# Side-chain replacements in a minibinder against a Fusobacteriales CXXX repeat peptide modification system protein

A site built from both helices and strands poses a double chemical problem: a binder must cover nonpolar side chains without crowding them, and give any polar groups it buries a hydrogen-bond partner. Here the site belongs to the CXXX repeat peptide modification system protein from Fusobacteriales, and the binder is an 86-residue minibinder.

Target sequence, possibly one domain of the protein: MLEEKLLKKIKTINENFINLGFDLEEDLIELVTQREDIKDRIENTKYKKMTFSKDEEANSYILNLEDCQISFDIIEGEDEEGLWFEVECNIIFF

Starting binder: GPPTLTILITLLEEKPDGTLIVKVEVTIDEDDQKKMTEEEKPQLLVYAVMAGAALIMLLAGKTKFKIKMRYDKDNAKVTAIITFSN

All structures and binding effects are computed, not measured. Each mutant is made from and compared with the template, meaning the best design so far.

## 1. I67R

The I67R mutant's predicted grip on the target is looser than before. The replacement puts a charge at a nonpolar position in the binder's third strand. Neither this mutant nor the start docks reliably in the model, so contacts cannot explain the loss.

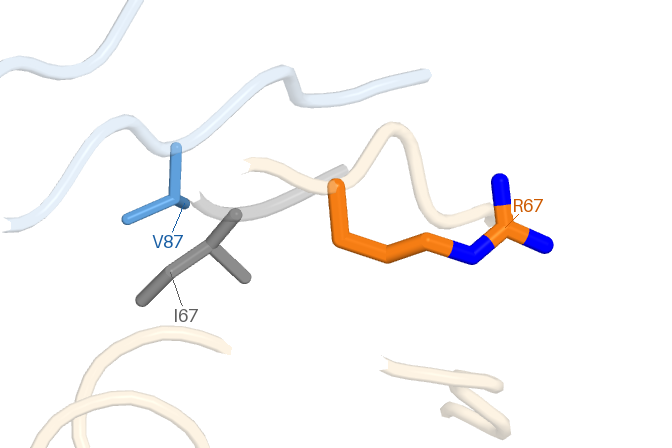
I67R beside target Val87, with the old side chain gray, the new one orange and the target blue. Only one of the repeated predictions is pictured each time, with dashes for its possible hydrogen bonds; some don't hold up in repeat predictions, and the text doesn't count them.

## 2. I9M

With I9M applied, binding is predicted to be maintained. Methionine keeps this first-strand position nonpolar but finds no consistent partner on the target, which may be why it matters little. The template keeps Ile9.

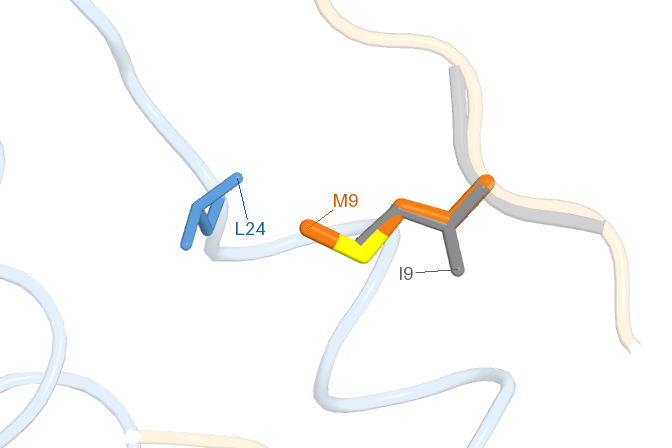
I9M near target Leu24, with the old binder superposed on the new pose.

## 3. M50W

Predicted affinity is compromised by M50W. A flexible side chain in the binder's second helix becomes a large, rigid indole. Its bulk may be hard to accommodate, but neither design has a dependable placement in which to check this.

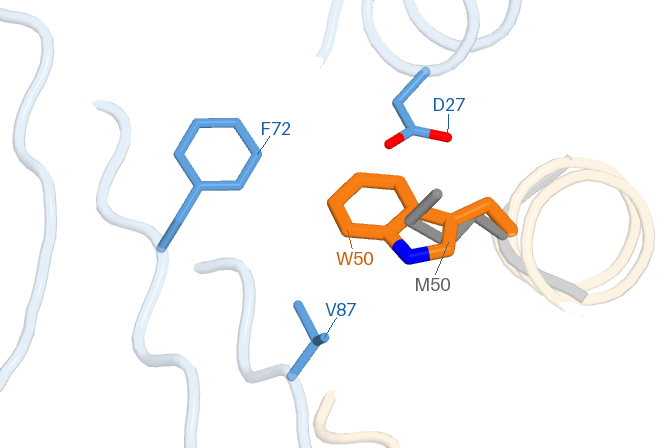
M50W with target Asp27, Phe72 and Val87, the old binder overlaid on the new pose.

## 4. I67L

Under I67L, modelled binding is essentially unaffected. Binder Leu67 rests against target Val87, and their backbones share a hydrogen bond. The start's placement is too uncertain to tell whether these contacts are new. The two nonpolar isomers seem to serve alike, unlike arginine, and Ile67 stays.

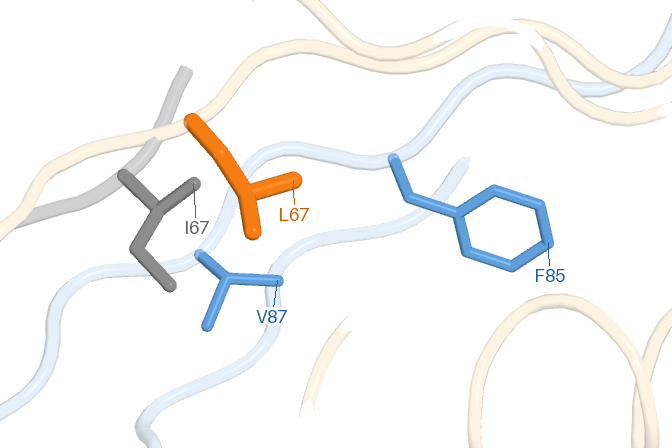
I67L beside target Phe85 and Val87.

## 5. L55S

L55S is expected to make the binder neither tighter nor looser. A second-helix leucine becomes small and polar, but the complex is poorly defined either way, so the tie says little about this position's needs. The start remains the template.

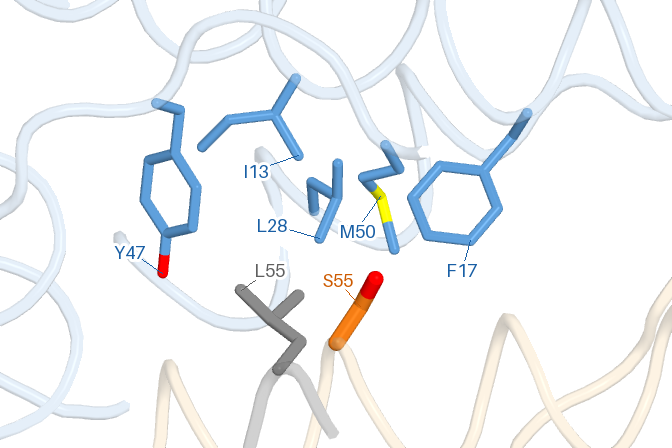
L55S with target Ile13, Phe17, Leu28, Tyr47 and Met50.

## 6. A60F

Versus the template, A60F is predicted to bind better. With alanine at this second-helix position, the binder has no settled placement. Phe60 lies against Arg35 and Ile38 of the target, and its ring plausibly anchors the helix on surface that a methyl group cannot reach. A60F is carried forward.

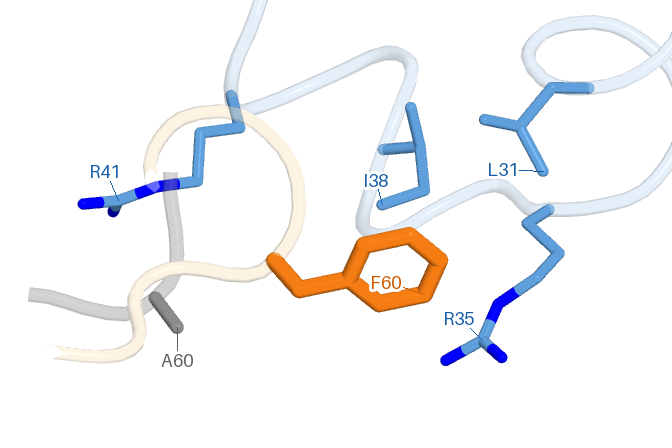
A60F among target Leu31, Arg35, Ile38 and Arg41.

## 7. L59W

The L59W mutant's computed grip is far looser than before. Leu59, in the binder's second helix, nestles among target Leu28, Ile38 and Ile42. With tryptophan the binder no longer docks convincingly, suggesting that this aliphatic cluster has no room for an indole.

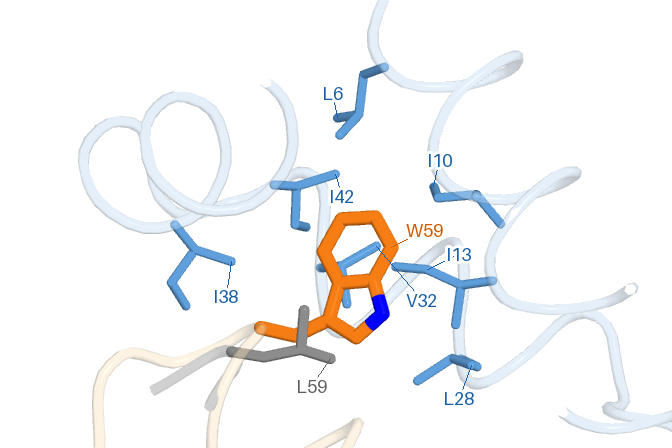
L59W with surrounding target residues, including Leu28, Ile38 and Ile42.

## 8. L55M

With L55M applied, predicted binding is reduced. Binder Met55 keeps leucine's contact with target Phe17 and adds Leu24. Farther along the helix, however, binder Met57, Leu59 and Phe60 lose touch with target Ile91, Ile38 and Arg35, respectively. The longer side chain may nudge the helix out of its seat.

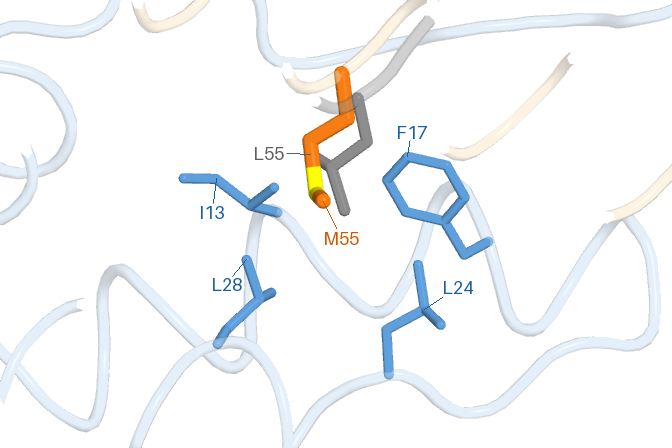
L55M near target Ile13, Phe17, Leu24 and Leu28.

## 9. L5D

Modelled affinity is about unaltered by L5D. This first-strand residue stops packing against target Gly21 but keeps its backbone hydrogen bond there and still meets target Phe22. Binder Val26 also gains Phe22, while binder Met50 loses target Ile74 and Val87. Reliance on the main chain may explain why a charge is tolerated. The template retains Leu5.

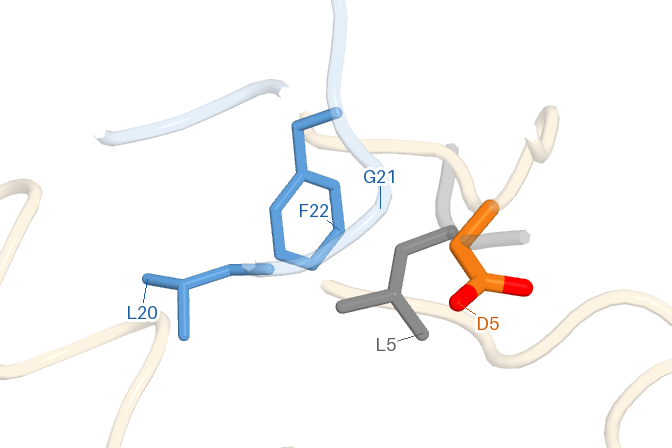
L5D beside target Leu20, Gly21 and Phe22.

## 10. F65A

Under F65A, predicted binding is better. This third-strand position gives up contact with target Phe72 but keeps its packing and backbone hydrogen bond with target Cys89. Binder Met57 and Ile67 now reach Cys89 too, and binder Thr63 forms a backbone hydrogen bond with target Ile91. Removing the ring apparently lets the two proteins' strands pair more fully. F65A joins the template.

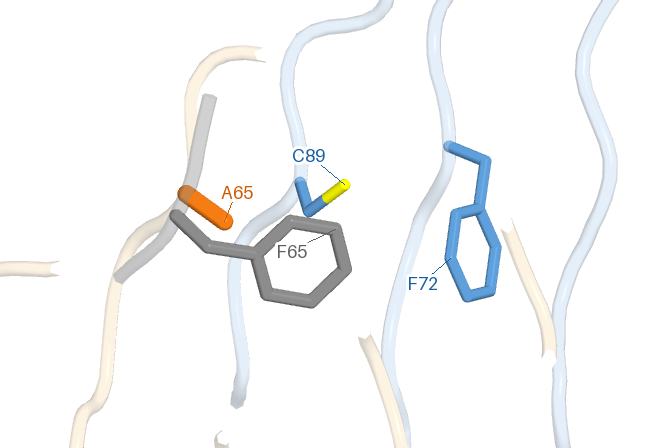
F65A next to target Phe72 and Cys89.

## 11. L58F

L58F is expected to make a looser binder than the template. In the binder's second helix, Leu58 touches target Leu65. Phe58 instead meets target Thr45 and hydrogen-bonds through its backbone to target Arg41, a bond that binder Leu59 loses. The ring seems to disturb the helix's fit, and a new contact between binder Pro2 and target Gly21 does not compensate.

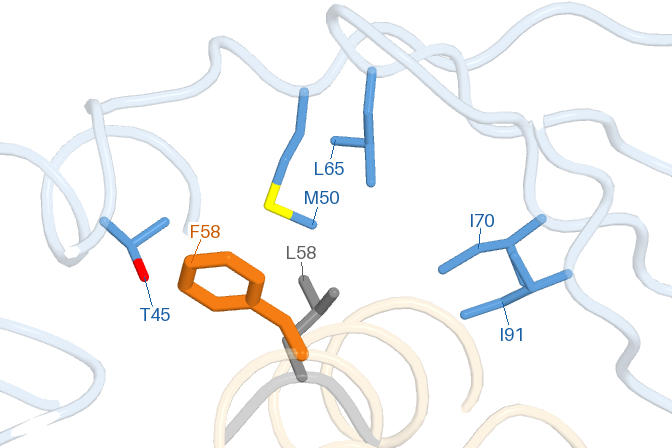
L58F among target Thr45, Met50, Leu65, Ile70 and Ile91.

## 12. L44Y

Versus the template, L44Y binds better in the model. Leu44, early in the binder's second helix, has no lasting contact with the target. Tyr44 hydrogen-bonds to the backbone of target Leu20, so the gain probably comes from longer reach and a hydroxyl tip. The replacement is kept.

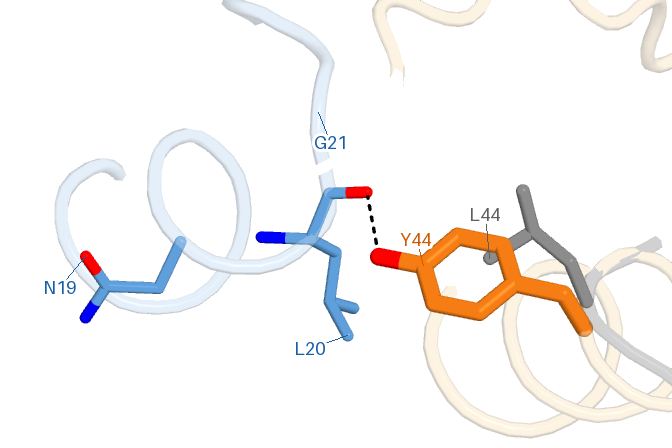
L44Y beside target Asn19, Leu20 and Gly21.

## 13. M57S

The M57S mutant's predicted hold is far looser than before. Met57 extends from the binder's second helix across target Ile70, Cys89 and Ile91, whereas serine only grazes Ile91. Binder Ile67 also loses Cys89, although binder Pro2 gains target Gly21. A short polar side chain presumably leaves a gap over this nonpolar stretch of sheet.

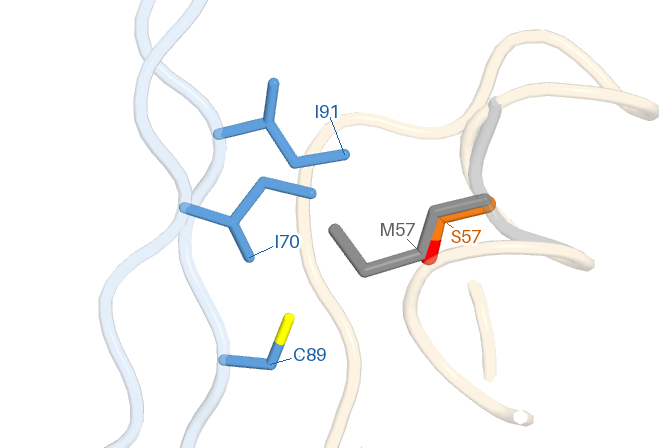
M57S facing target Ile70, Cys89 and Ile91.

## 14. A51M

With A51M applied, computed binding is enhanced. Ala51, midway along the binder's second helix, reaches only target Phe52. Methionine keeps that contact and adds target Asn16, Phe17, Leu20, Met50 and Leu63. Its flexible chain appears to fill a mostly nonpolar space between the target's helix and sheet. This mutant becomes the template.

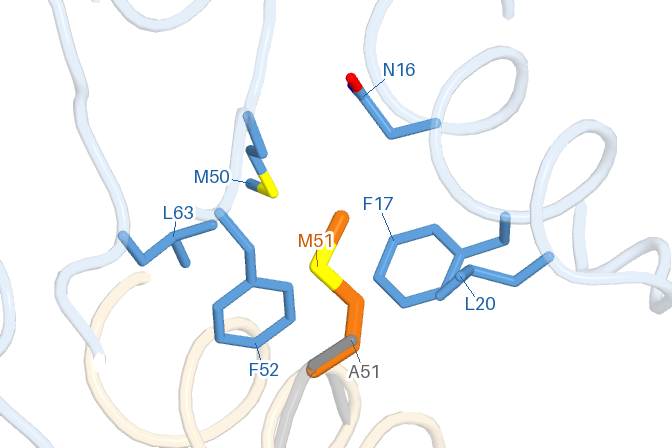
A51M among target Asn16, Phe17, Leu20, Met50, Phe52 and Leu63.

## 15. G52I

G52I is predicted to leave the binder neither tighter nor looser. Gly52 in the binder's second helix just brushes target Phe17, while isoleucine leans on target Phe22. The contacts do not explain why the added nonpolar surface brings no benefit, and Gly52 stays.

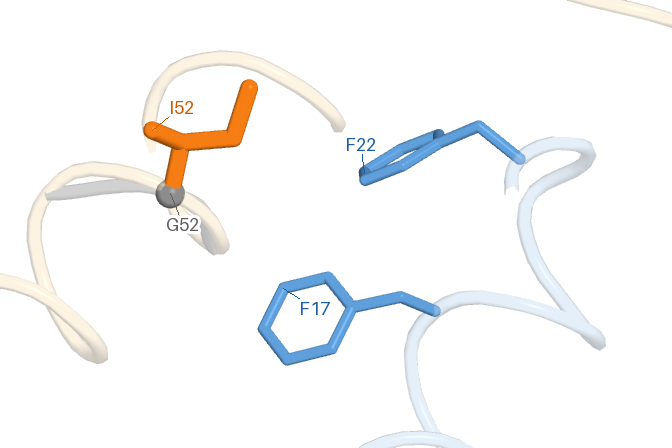
G52I near target Phe17 and Phe22.

## 16. F60A

Versus the template, F60A is predicted to bind worse. Binder Phe60 covers target Leu31, Arg35 and Ile38, and returning to alanine leaves only a glancing contact with target Arg41. The ring thus seems to matter even with the later replacements present, and it is retained.

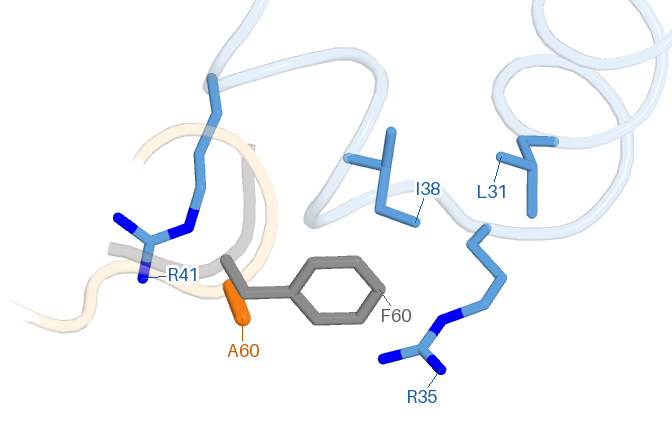
F60A with target Leu31, Arg35, Ile38 and Arg41.

## 17. L59D

Computed affinity is compromised by L59D. Binder Leu59 sits against target Ile38 and Ile42, with a backbone hydrogen bond to target Arg41. Aspartate instead forms a salt bridge with target Lys46 and a hydrogen bond to target Tyr47, and the binder shifts.

Binder Ile7, Leu11 and Met51 gain target Phe17, Leu6 and Phe72, respectively. However, binder Pro2 loses target Asn19, and binder Leu5 loses both target Phe22 and its backbone bond to Gly21. The new interactions apparently cannot repay the loss of the original fit.

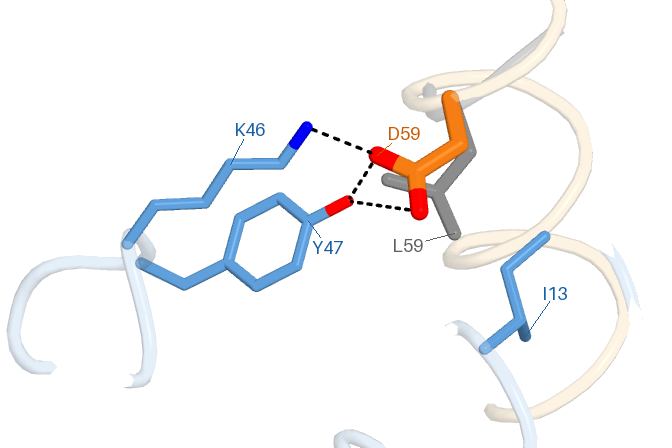
L59D with target Ile13, Lys46 and Tyr47, the old binder superposed on the new pose.

## 18. A65V

Under A65V, modelled binding is worse. Valine keeps alanine's contacts with target Cys89, but the backbone bond from binder Thr63 to target Ile91 disappears. Binder Met51 also loses target Asn16, and binder Leu58 loses target Ile70. As with phenylalanine here, extra bulk may prop the interface open.

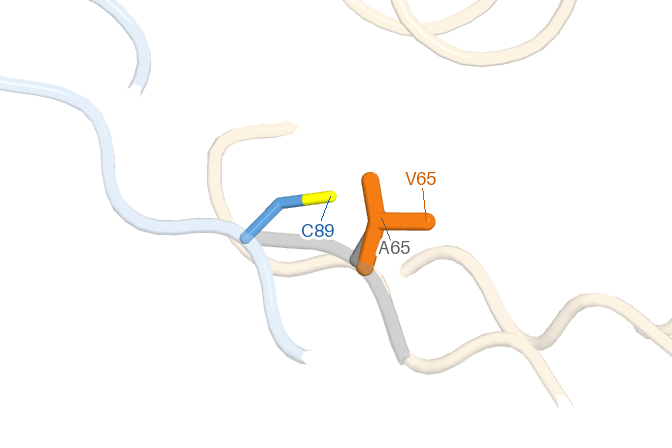
A65V beside target Cys89.

## 19. Y47I

Y47I is expected to bind about as tightly as the template. Tyr47 in the binder's second helix both touches and hydrogen-bonds to target Tyr61. Isoleucine forfeits the bond, keeps the packing and adds target Phe52, which may be an even trade. The template keeps Tyr47.

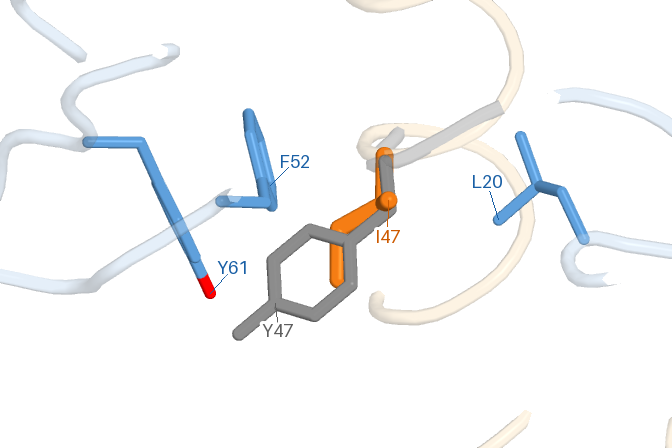
Y47I near target Leu20, Phe52 and Tyr61.

## The resulting design

The best design overall is L44Y+A51M+A60F+F65A. Its predicted binding is far better than the start's, and its interface is modelled with confidence.

Final sequence: GPPTLTILITLLEEKPDGTLIVKVEVTIDEDDQKKMTEEEKPQYLVYAVMMGAALIMLLFGKTKAKIKMRYDKDNAKVTAIITFSN

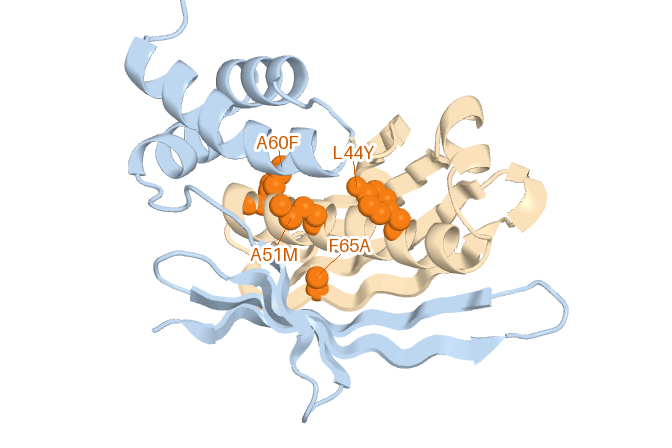
The whole complex, with the target pale blue, the binder pale orange and the side chains of L44Y+A51M+A60F+F65A as orange spheres.

## What this target wants from a binder

The predictions favor a second helix with well-fitted nonpolar side chains: methionine at 51 between the target's helix and sheet, methionine at 57 over the sheet, leucines at 55, 58 and 59, and phenylalanine at 60. Binder Met50 adds packing on the sheet, and Tyr44 adds a hydrogen bond to the target's backbone.

They also favor main-chain pairing of binder residues 63, 65, 67, 69 and 71 with the target strand spanning Leu83 to Ile91. Position 65 does best with a small alanine, and 67 accepts isoleucine or leucine. Binder Arg70 forms modelled salt bridges with target Asp79 and Glu81, though no mutant tests their value. Binder positions 5, 9, 47 and 52 tolerate the one replacement tried at each.

In the binder, the predictions argue against large rings at 50, 58 and 59, methionine at 55, added bulk at 65, aspartate at 59, arginine at 67, and shortened side chains at 57 and 60. New contacts tend to help when they leave the rest of the interface seated.